Mutations in a nanobody designed against Trypanosoma Peroxin-14

The target was Peroxin-14 from Trypanosoma, with the sequence: GAMAWPEESEKRKRVSSAVQFLHDSRVKITPAANKIQFLKSKGLTTEEVCEAFEKAGQTIPLDEIKKIMN

The starting nanobody, numbered sequentially and not by an antibody scheme, was: QVQLVESGGGSVQAGGSLRLSCAASGVDFDNSGLGWFRQAPGKQREFVAAAERISGVKYYADSVKGRFTITRDNAKNTMYLQMDSLKPEDTAVYYCNARVTLRGGRVEHYWGQGTQVTVSS

The two are predicted to dock like this:
């Protein structure tokens, strides 16, 4: 079904923009910590950062993401 | 095949409590977002509560904050909704929802058949 969780549309927009960022050729060579910090500064939650990396096909340990997001 | 089966619905007087259960099978329960929605007669289905897949962060509709609690028991593949201080306006069919992230990042939603909650004044 298409039933949406709260703020799903805004969350999808943030994740989509993050995926575009992660696919940029200059960003691909950037350390994971810097990418995570940038996405945090753009207002993404831990969940959204994780989804962005999953969608971008990039594997980052959850513990590393949590460490930077806290 | 994904199956979500709600239980625990029933009738209760205002101020009472009920606990709903959602037993899941055919899904990677530990790696699913979980939620509850409800639908009262003549109204659209509305969000009640959710727990995010990865972070575990919980969200509640304003109308139920402080009265309802969502919990997850991964060992039993079961989600719960504890409903306290029930009001007649909580009367609805309650549906559990699993938000599953598939390969490639695509999201699918699965729904139970619903369980009736009736709160009399």
């Amino acid at each position: 079904g298409a039933m949406a969780w709260p703020e799903e549309s805004e969350k999808r927009k943030r994740v989509s923009s993050a995926v575009q960022f992660l696919h940029d050729s200059r960003v691909k060579i950037t350390p994971a910590a810097n990418k995570i910090q940038f996405l945090k500064s753009k207002g993404l939650t831990t969940e959204e950062v994780c989804e962005a990396f999953e969608k971008a096909g990039q594997t980052i340990p959850l513990d590393e993401i949590k460490k930077i997001m806290n | 095949q994904v199956q979500l089966v709600e239980s625990g619905g029933g009738s209760v007087q205002a101020g009472g409590s009920l606990r709903l259960s959602c037993a899941a099978s055919g899904v990677d329960f530990d790696n699913s977002g979980l939620g509850w929605f409800r639908q009262a007669p003549g109204k659209q289905r509305e969000f009640v509560a959710a727990a995010e897949r990865i972070s575990g962060v919980k969200y509640y509709a304003d109308s139920v904050k402080g009265r309802f609690t969502i919990t997850r028991d991964n060992a039993k593949n079961t989600m719960y909704l504890q409903m306290d201080s029930l009001k007649p306006e909580d009367t609805a069919v309650y549906y559990c929802n699993a938000r599953v992230t598939l390969r490639g990042g695509r999201v699918e939603h699965y729904w139970g058949q619903g369980t009736q909650v009736t709160v009399s004044s």

All structures and binding effects described here were computed, and none were measured.

The first mutant of the nanobody combined A51I and H109N, and computed binding stayed about level with the start. Ile51 only brushed the target's Trp5, as alanine had, while Asn109 gave up the histidine's faint contacts with the target's Met3 and Trp5. These marginal contacts seemed to matter little, and neither mutation was kept.

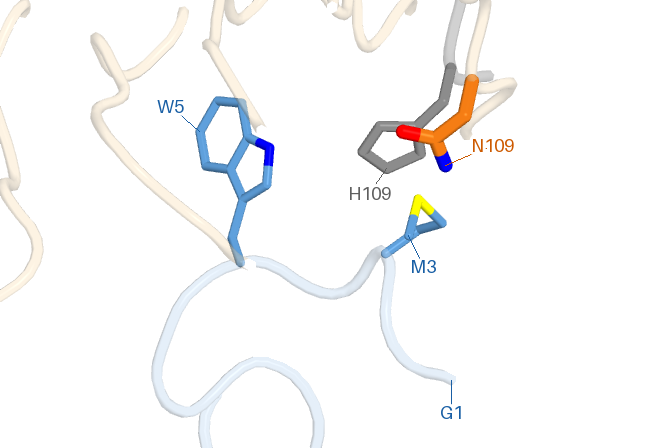
H109N near the target's Met3 and Trp5, with the old side chain in gray, the new one in orange and target residues in blue. Throughout, dashed lines are the polar contacts of just the one model drawn; only those that persist from model to model count as bonds in the text.

With E52Y and I54W together, computed binding went down. In the binder's CDR2 loop, Glu52 had formed a salt bridge with the target's Lys11, and Ile54 had rested against the target's Glu47, Cys50 and Leu62. The mutant could not be placed reliably on the target. Lost charge or added aromatic bulk could have been responsible.

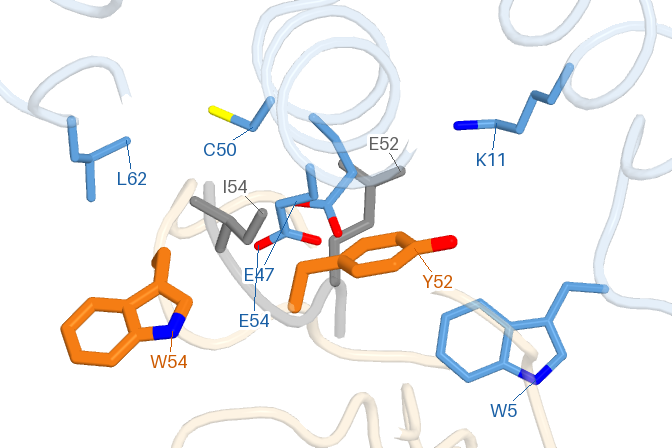
E52Y and I54W laid onto the earlier pose, near the target's Lys11, Glu47, Cys50 and Leu62.

A mutant with only E52H was expected to be a weaker binder than the start. Histidine would relieve the close approach of Glu52 to the target's like-charged Glu47, but it cannot form the salt bridge to the target's Lys11. No dependable complex emerged, suggesting that the attraction outweighed the repulsion.

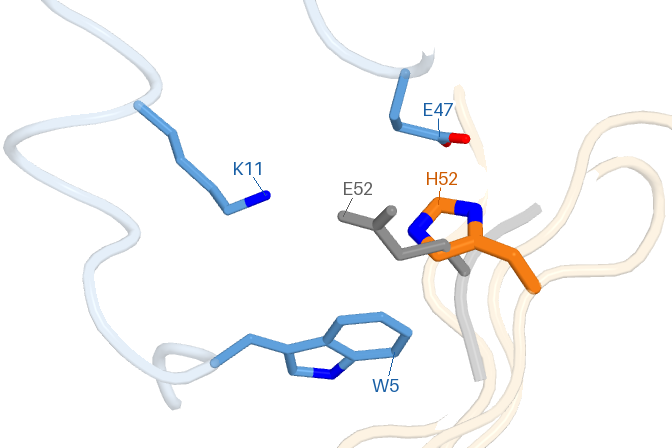
E52H laid onto the earlier pose, near the target's Trp5, Lys11 and Glu47.

Pairing K58T with R99Y sent computed binding down. The binder's Lys58 had made no lasting contact, whereas Arg99 in CDR3 had lain against the target's Trp5 and formed a salt bridge with its Glu8. Losing arginine was the likelier cause, although the paired mutations and an uncertain structure left that open.

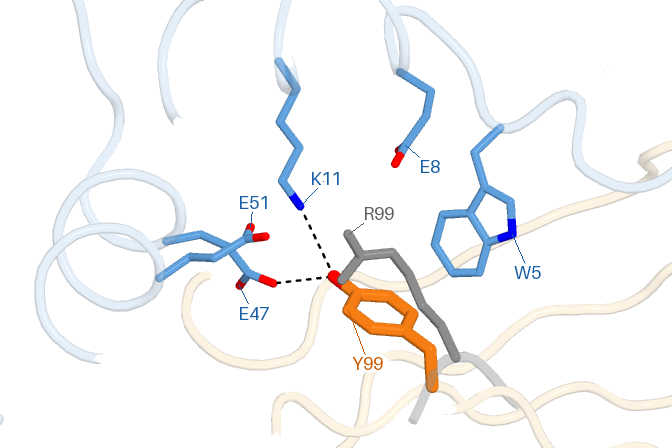
R99Y near the target's Trp5, Glu8 and Lys11.

The mutant carrying S55R and N97I was predicted to be a weaker binder. Ser55 had made a backbone hydrogen bond to the target's Glu47, and Asn97 a hydrogen bond to its Trp5. Arginine may have crowded the loop, and an isoleucine side chain cannot form hydrogen bonds, but no reliable model distinguished these explanations.

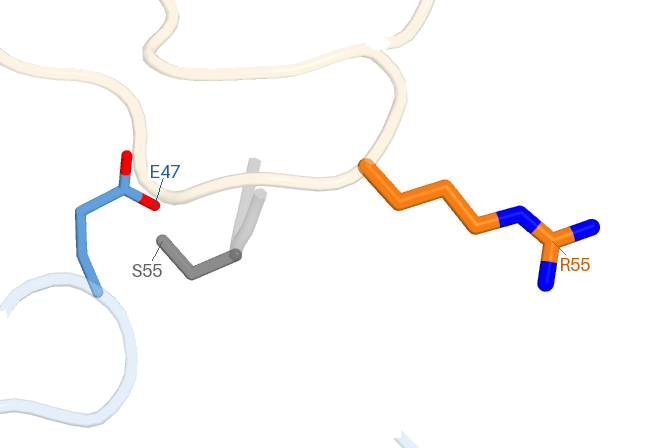
S55R laid onto the earlier pose, beside the target's Glu47.

When L34W and G104R were introduced into the starting design, computed binding went up, making this the best design so far. Trp34 in CDR1 only grazed the target's Trp5, as leucine had. Arg104 reached lightly toward the target's Glu54 and Lys55, where glycine had made no steady contact. The binder's Gly105 also gained a backbone hydrogen bond to that lysine, and its Arg99 no longer sat near the target's like-charged Arg12. These indirect changes may have helped, but neither mutation could be credited alone.

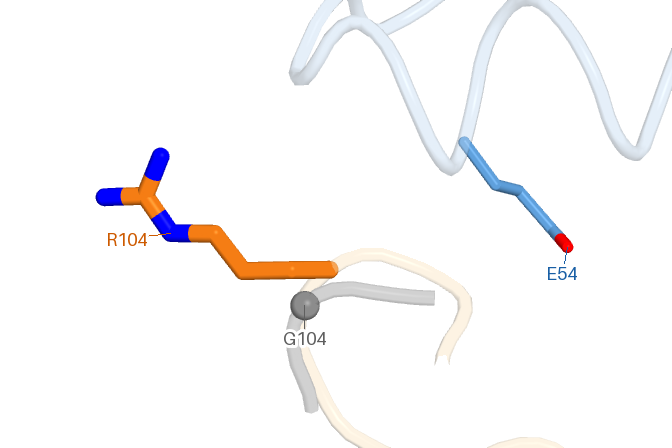
G104R beside the target's Glu54.

Made on this new background, R104W drove computed binding sharply down. Arg104 had only skimmed the target's Glu54 and Lys55, yet the tryptophan mutant had no convincing placement. A flexible, positive side chain probably suited this charged helix surface better than a rigid ring.

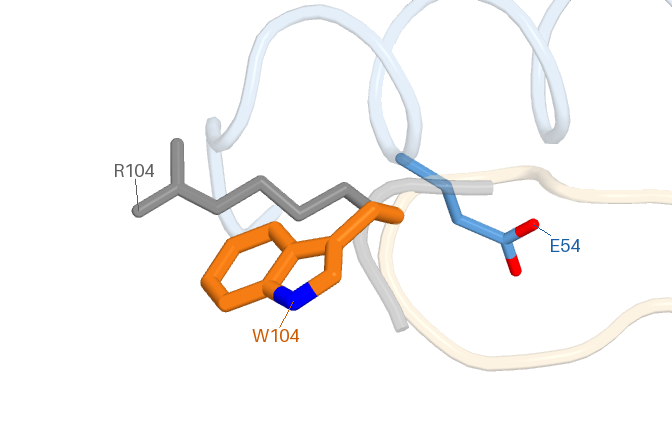
R104W beside the target's Glu54.

The combination of A51W and R99K was expected to give a much weaker binder. Ala51 had scarcely met the target's Trp5, while Arg99 had packed against that ring and now paired with both Glu8 and Glu51 of the target. The mutant's binding geometry was uncertain. Lysine keeps the charge but lacks arginine's flat guanidinium group, and tryptophan may have been too large for binder position 51.

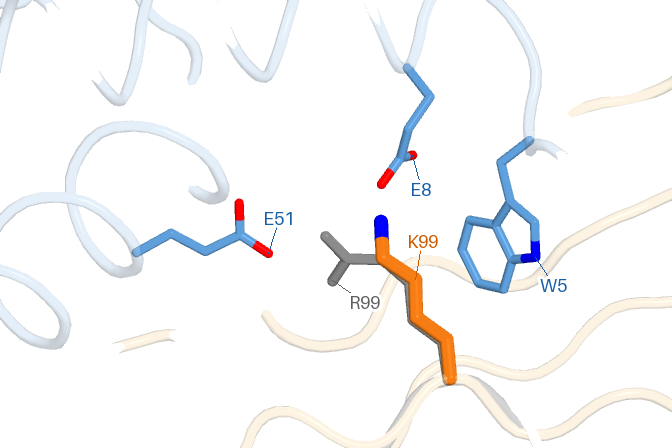
R99K laid onto the earlier pose, near the target's Trp5, Glu8 and Glu51.

After E52D, computed binding went far down, and no trustworthy complex was obtained. Aspartate retains the negative charge but is one methylene shorter, so it may have fallen short of the target's Lys11. Together with the histidine result, this suggested that binder position 52 needed both charge and reach.

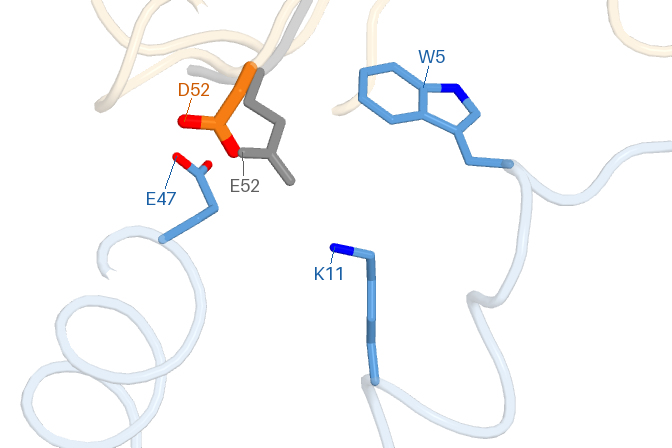
E52D laid onto the earlier pose, near the target's Trp5, Lys11 and Glu47.

The R53W mutant was predicted to be a far weaker binder. Arg53 had made a backbone hydrogen bond to the target's Glu47 and a salt bridge with its Glu54. Tryptophan offers no positive charge to this acidic helix face, which may explain why the mutant found no well-defined position.

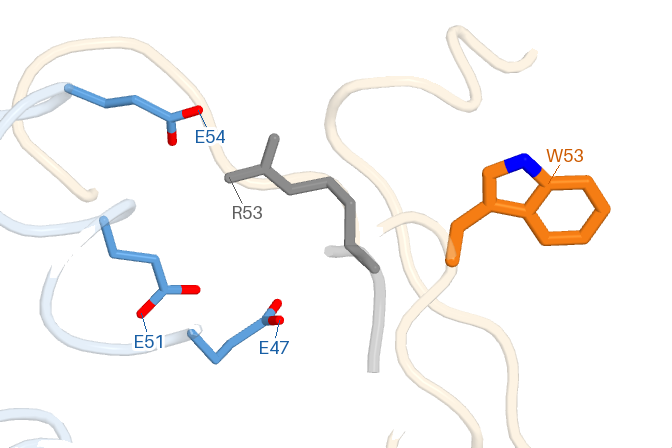
R53W laid onto the earlier pose, near the target's Glu47, Glu51 and Glu54.

Tried alone, A51I left computed binding essentially unchanged and was not retained. Both alanine and isoleucine made only glancing contact with the target's Trp5, so the extra hydrophobic bulk apparently added nothing to the interface.

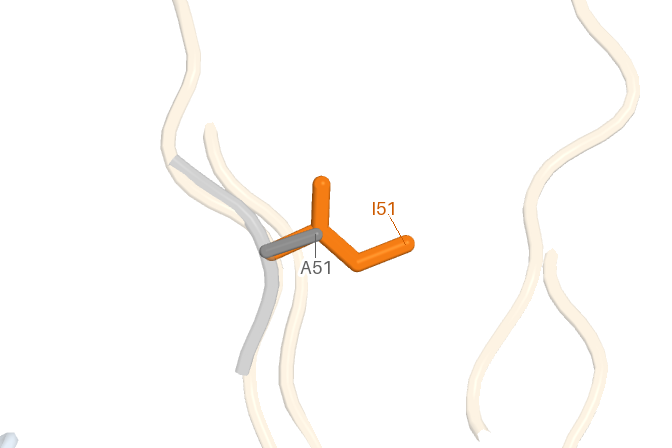
A51I, with no target residue close enough to be drawn.

Combining R99Y with the reversion R104G brought computed binding down steeply. The mutations removed two positive side chains, one engaged with the target's Trp5, Glu8 and Glu51, the other lightly touching its Glu54 and Lys55. The resulting model was too uncertain to interpret, and either loss could have contributed.

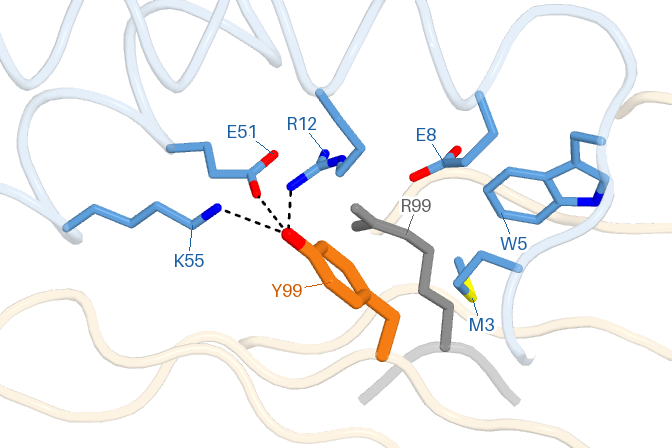
R99Y near the target's Trp5, Glu8, Arg12 and Glu51.

With Y59Q, computed binding went up, and the mutant became the best design so far. Tyr59 in CDR2 had leaned on the target's Pro6 and hydrogen bonded to its Lys11, whereas glutamine only brushed both. Those local changes did not explain the gain. However, the binder's Ser55 acquired packing against the target's Thr46 and a further hydrogen bond to its Glu47, so the smaller side chain may have let the loop settle more favorably.

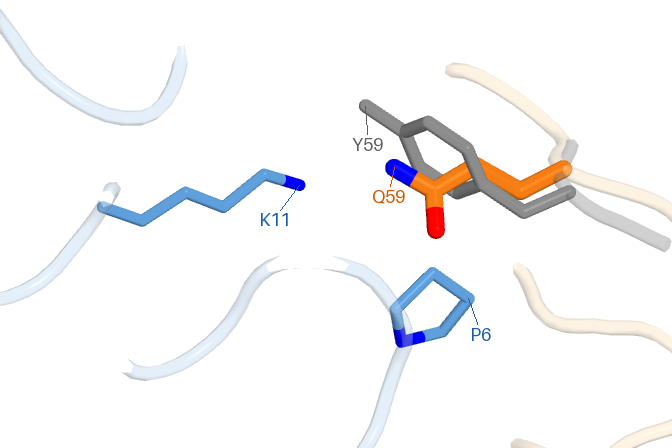
Y59Q near the target's Pro6 and Lys11.

Next came R99Y by itself, which was expected to give a much weaker binder and yielded no reliable complex. Tyrosine might still lie against the target's Trp5, but it cannot replace arginine's salt bridges to the target's Glu8 and Glu51. This mutation alone could therefore plausibly account for the decline in both double mutants that contained it.

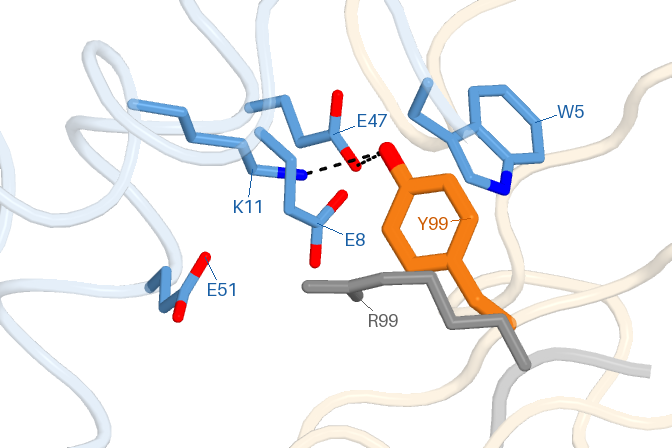
R99Y near the target's Trp5, Glu8, Lys11 and Glu51.

The mutation W34F took computed binding down. Phenylalanine, like tryptophan, made only slight contact with the target's Trp5, so the contacts offered no explanation. The larger ring may have supported the nanobody's own loops better.

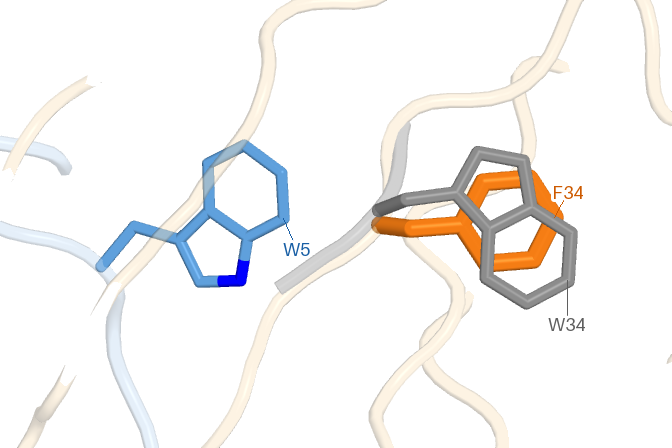
W34F beside the target's Trp5.

Introducing G105D made computed binding go down markedly. In the best design so far, Gly105 lay just within reach of the target's Lys55. Although aspartate might have paired with that lysine, the mutant could not be positioned with confidence. CDR3 probably needed glycine's small size or backbone freedom here.

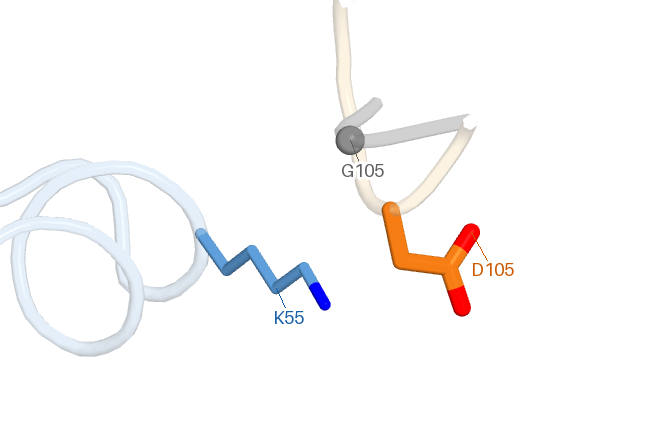
G105D beside the target's Lys55.

The I54L mutant was expected to be a far weaker binder. Ile54 had fitted against the target's Glu47, Cys50 and Leu62, with a backbone hydrogen bond to the glutamate, but leucine gave no settled complex. The two side chains have the same size and branch at different carbons, so this patch appeared to select for shape as well as hydrophobicity.

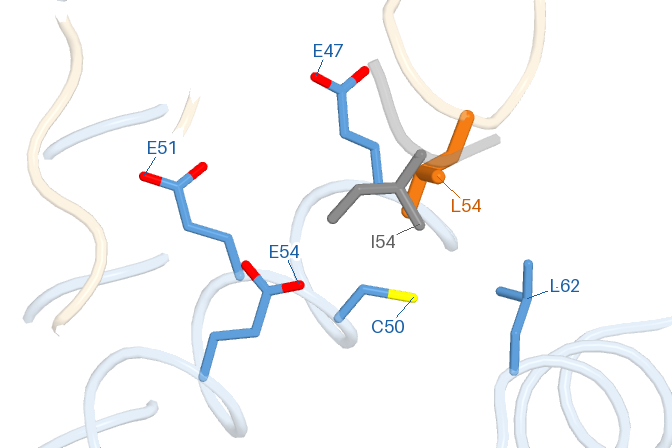
I54L near the target's Glu47, Cys50 and Leu62.

With N97E, computed binding went up greatly, and this mutant took over as the best design so far. Glu97 hydrogen bonded to the target's Trp5, as asparagine had, and the binder's framework residue Phe47 gained packing against the same ring. A charged carboxylate may be a better acceptor for the indole NH than a neutral amide. The gain came despite lost contacts from the binder's Ser55, Arg99 and His109 to the target's Thr46, Glu51 and Trp5, respectively.

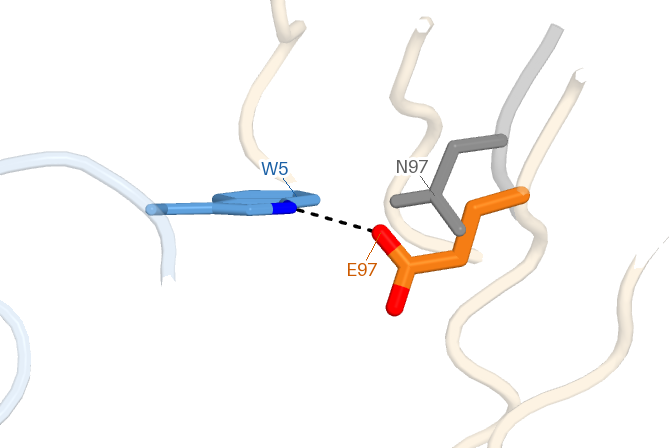
N97E beside the target's Trp5.

Adding T101V gave a mutant predicted to be a weaker binder. Threonine and valine both made only marginal contact with the target's Glu54, leaving the cause unclear. The threonine hydroxyl may have suited the polar surroundings or helped shape CDR3.

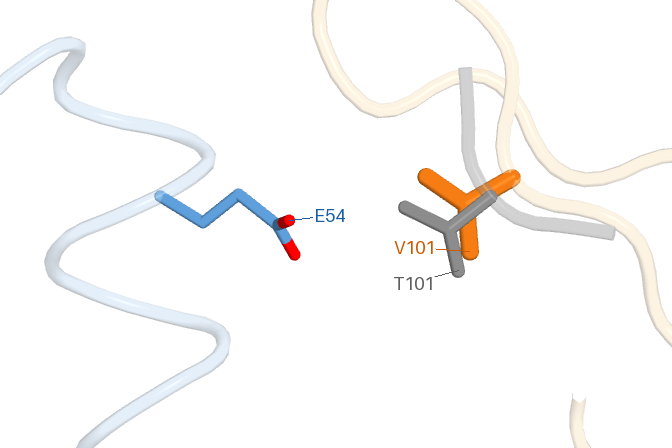
T101V beside the target's Glu54.

The best design overall carried L34W, Y59Q, N97E and G104R. It was expected to be a much stronger binder than the start, with an interface predicted at moderate confidence. Its sequence was: QVQLVESGGGSVQAGGSLRLSCAASGVDFDNSGWGWFRQAPGKQREFVAAAERISGVKQYADSVKGRFTITRDNAKNTMYLQMDSLKPEDTAVYYCEARVTLRRGRVEHYWGQGTQVTVSS

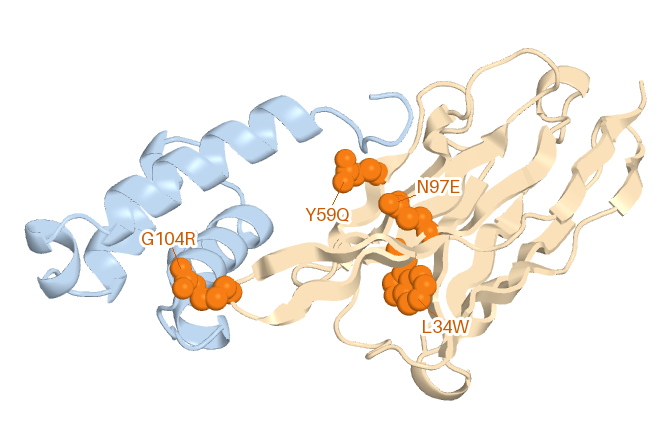
The final complex, with the target in pale blue, the binder in pale orange and side chains that differ from the start as orange spheres.

The predictions favored a binder that enclosed the target's Met3, Trp5 and Pro6 loop. The nanobody's Phe37, Arg45, Phe47, Ala50, Gln59 and Trp111 supplied packing there, while Glu97 provided a hydrogen bond acceptor and Arg99 combined packing with a salt bridge to the target's Glu8. Against the target's helices, they favored a long acidic side chain at binder position 52 for Lys11, arginine at 53 for Glu54, isoleucine at 54 for Cys50 and Leu62, and backbone hydrogen bonds from positions 53 to 55 for Glu47.

At the edge of the interface, the predictions favored Trp34, Thr101, Arg104 and Gly105 in the binder. They argued against replacing its charged contact residues with aromatic ones, and against assuming that similar side chains were interchangeable, since even E52D and I54L sent computed binding far down.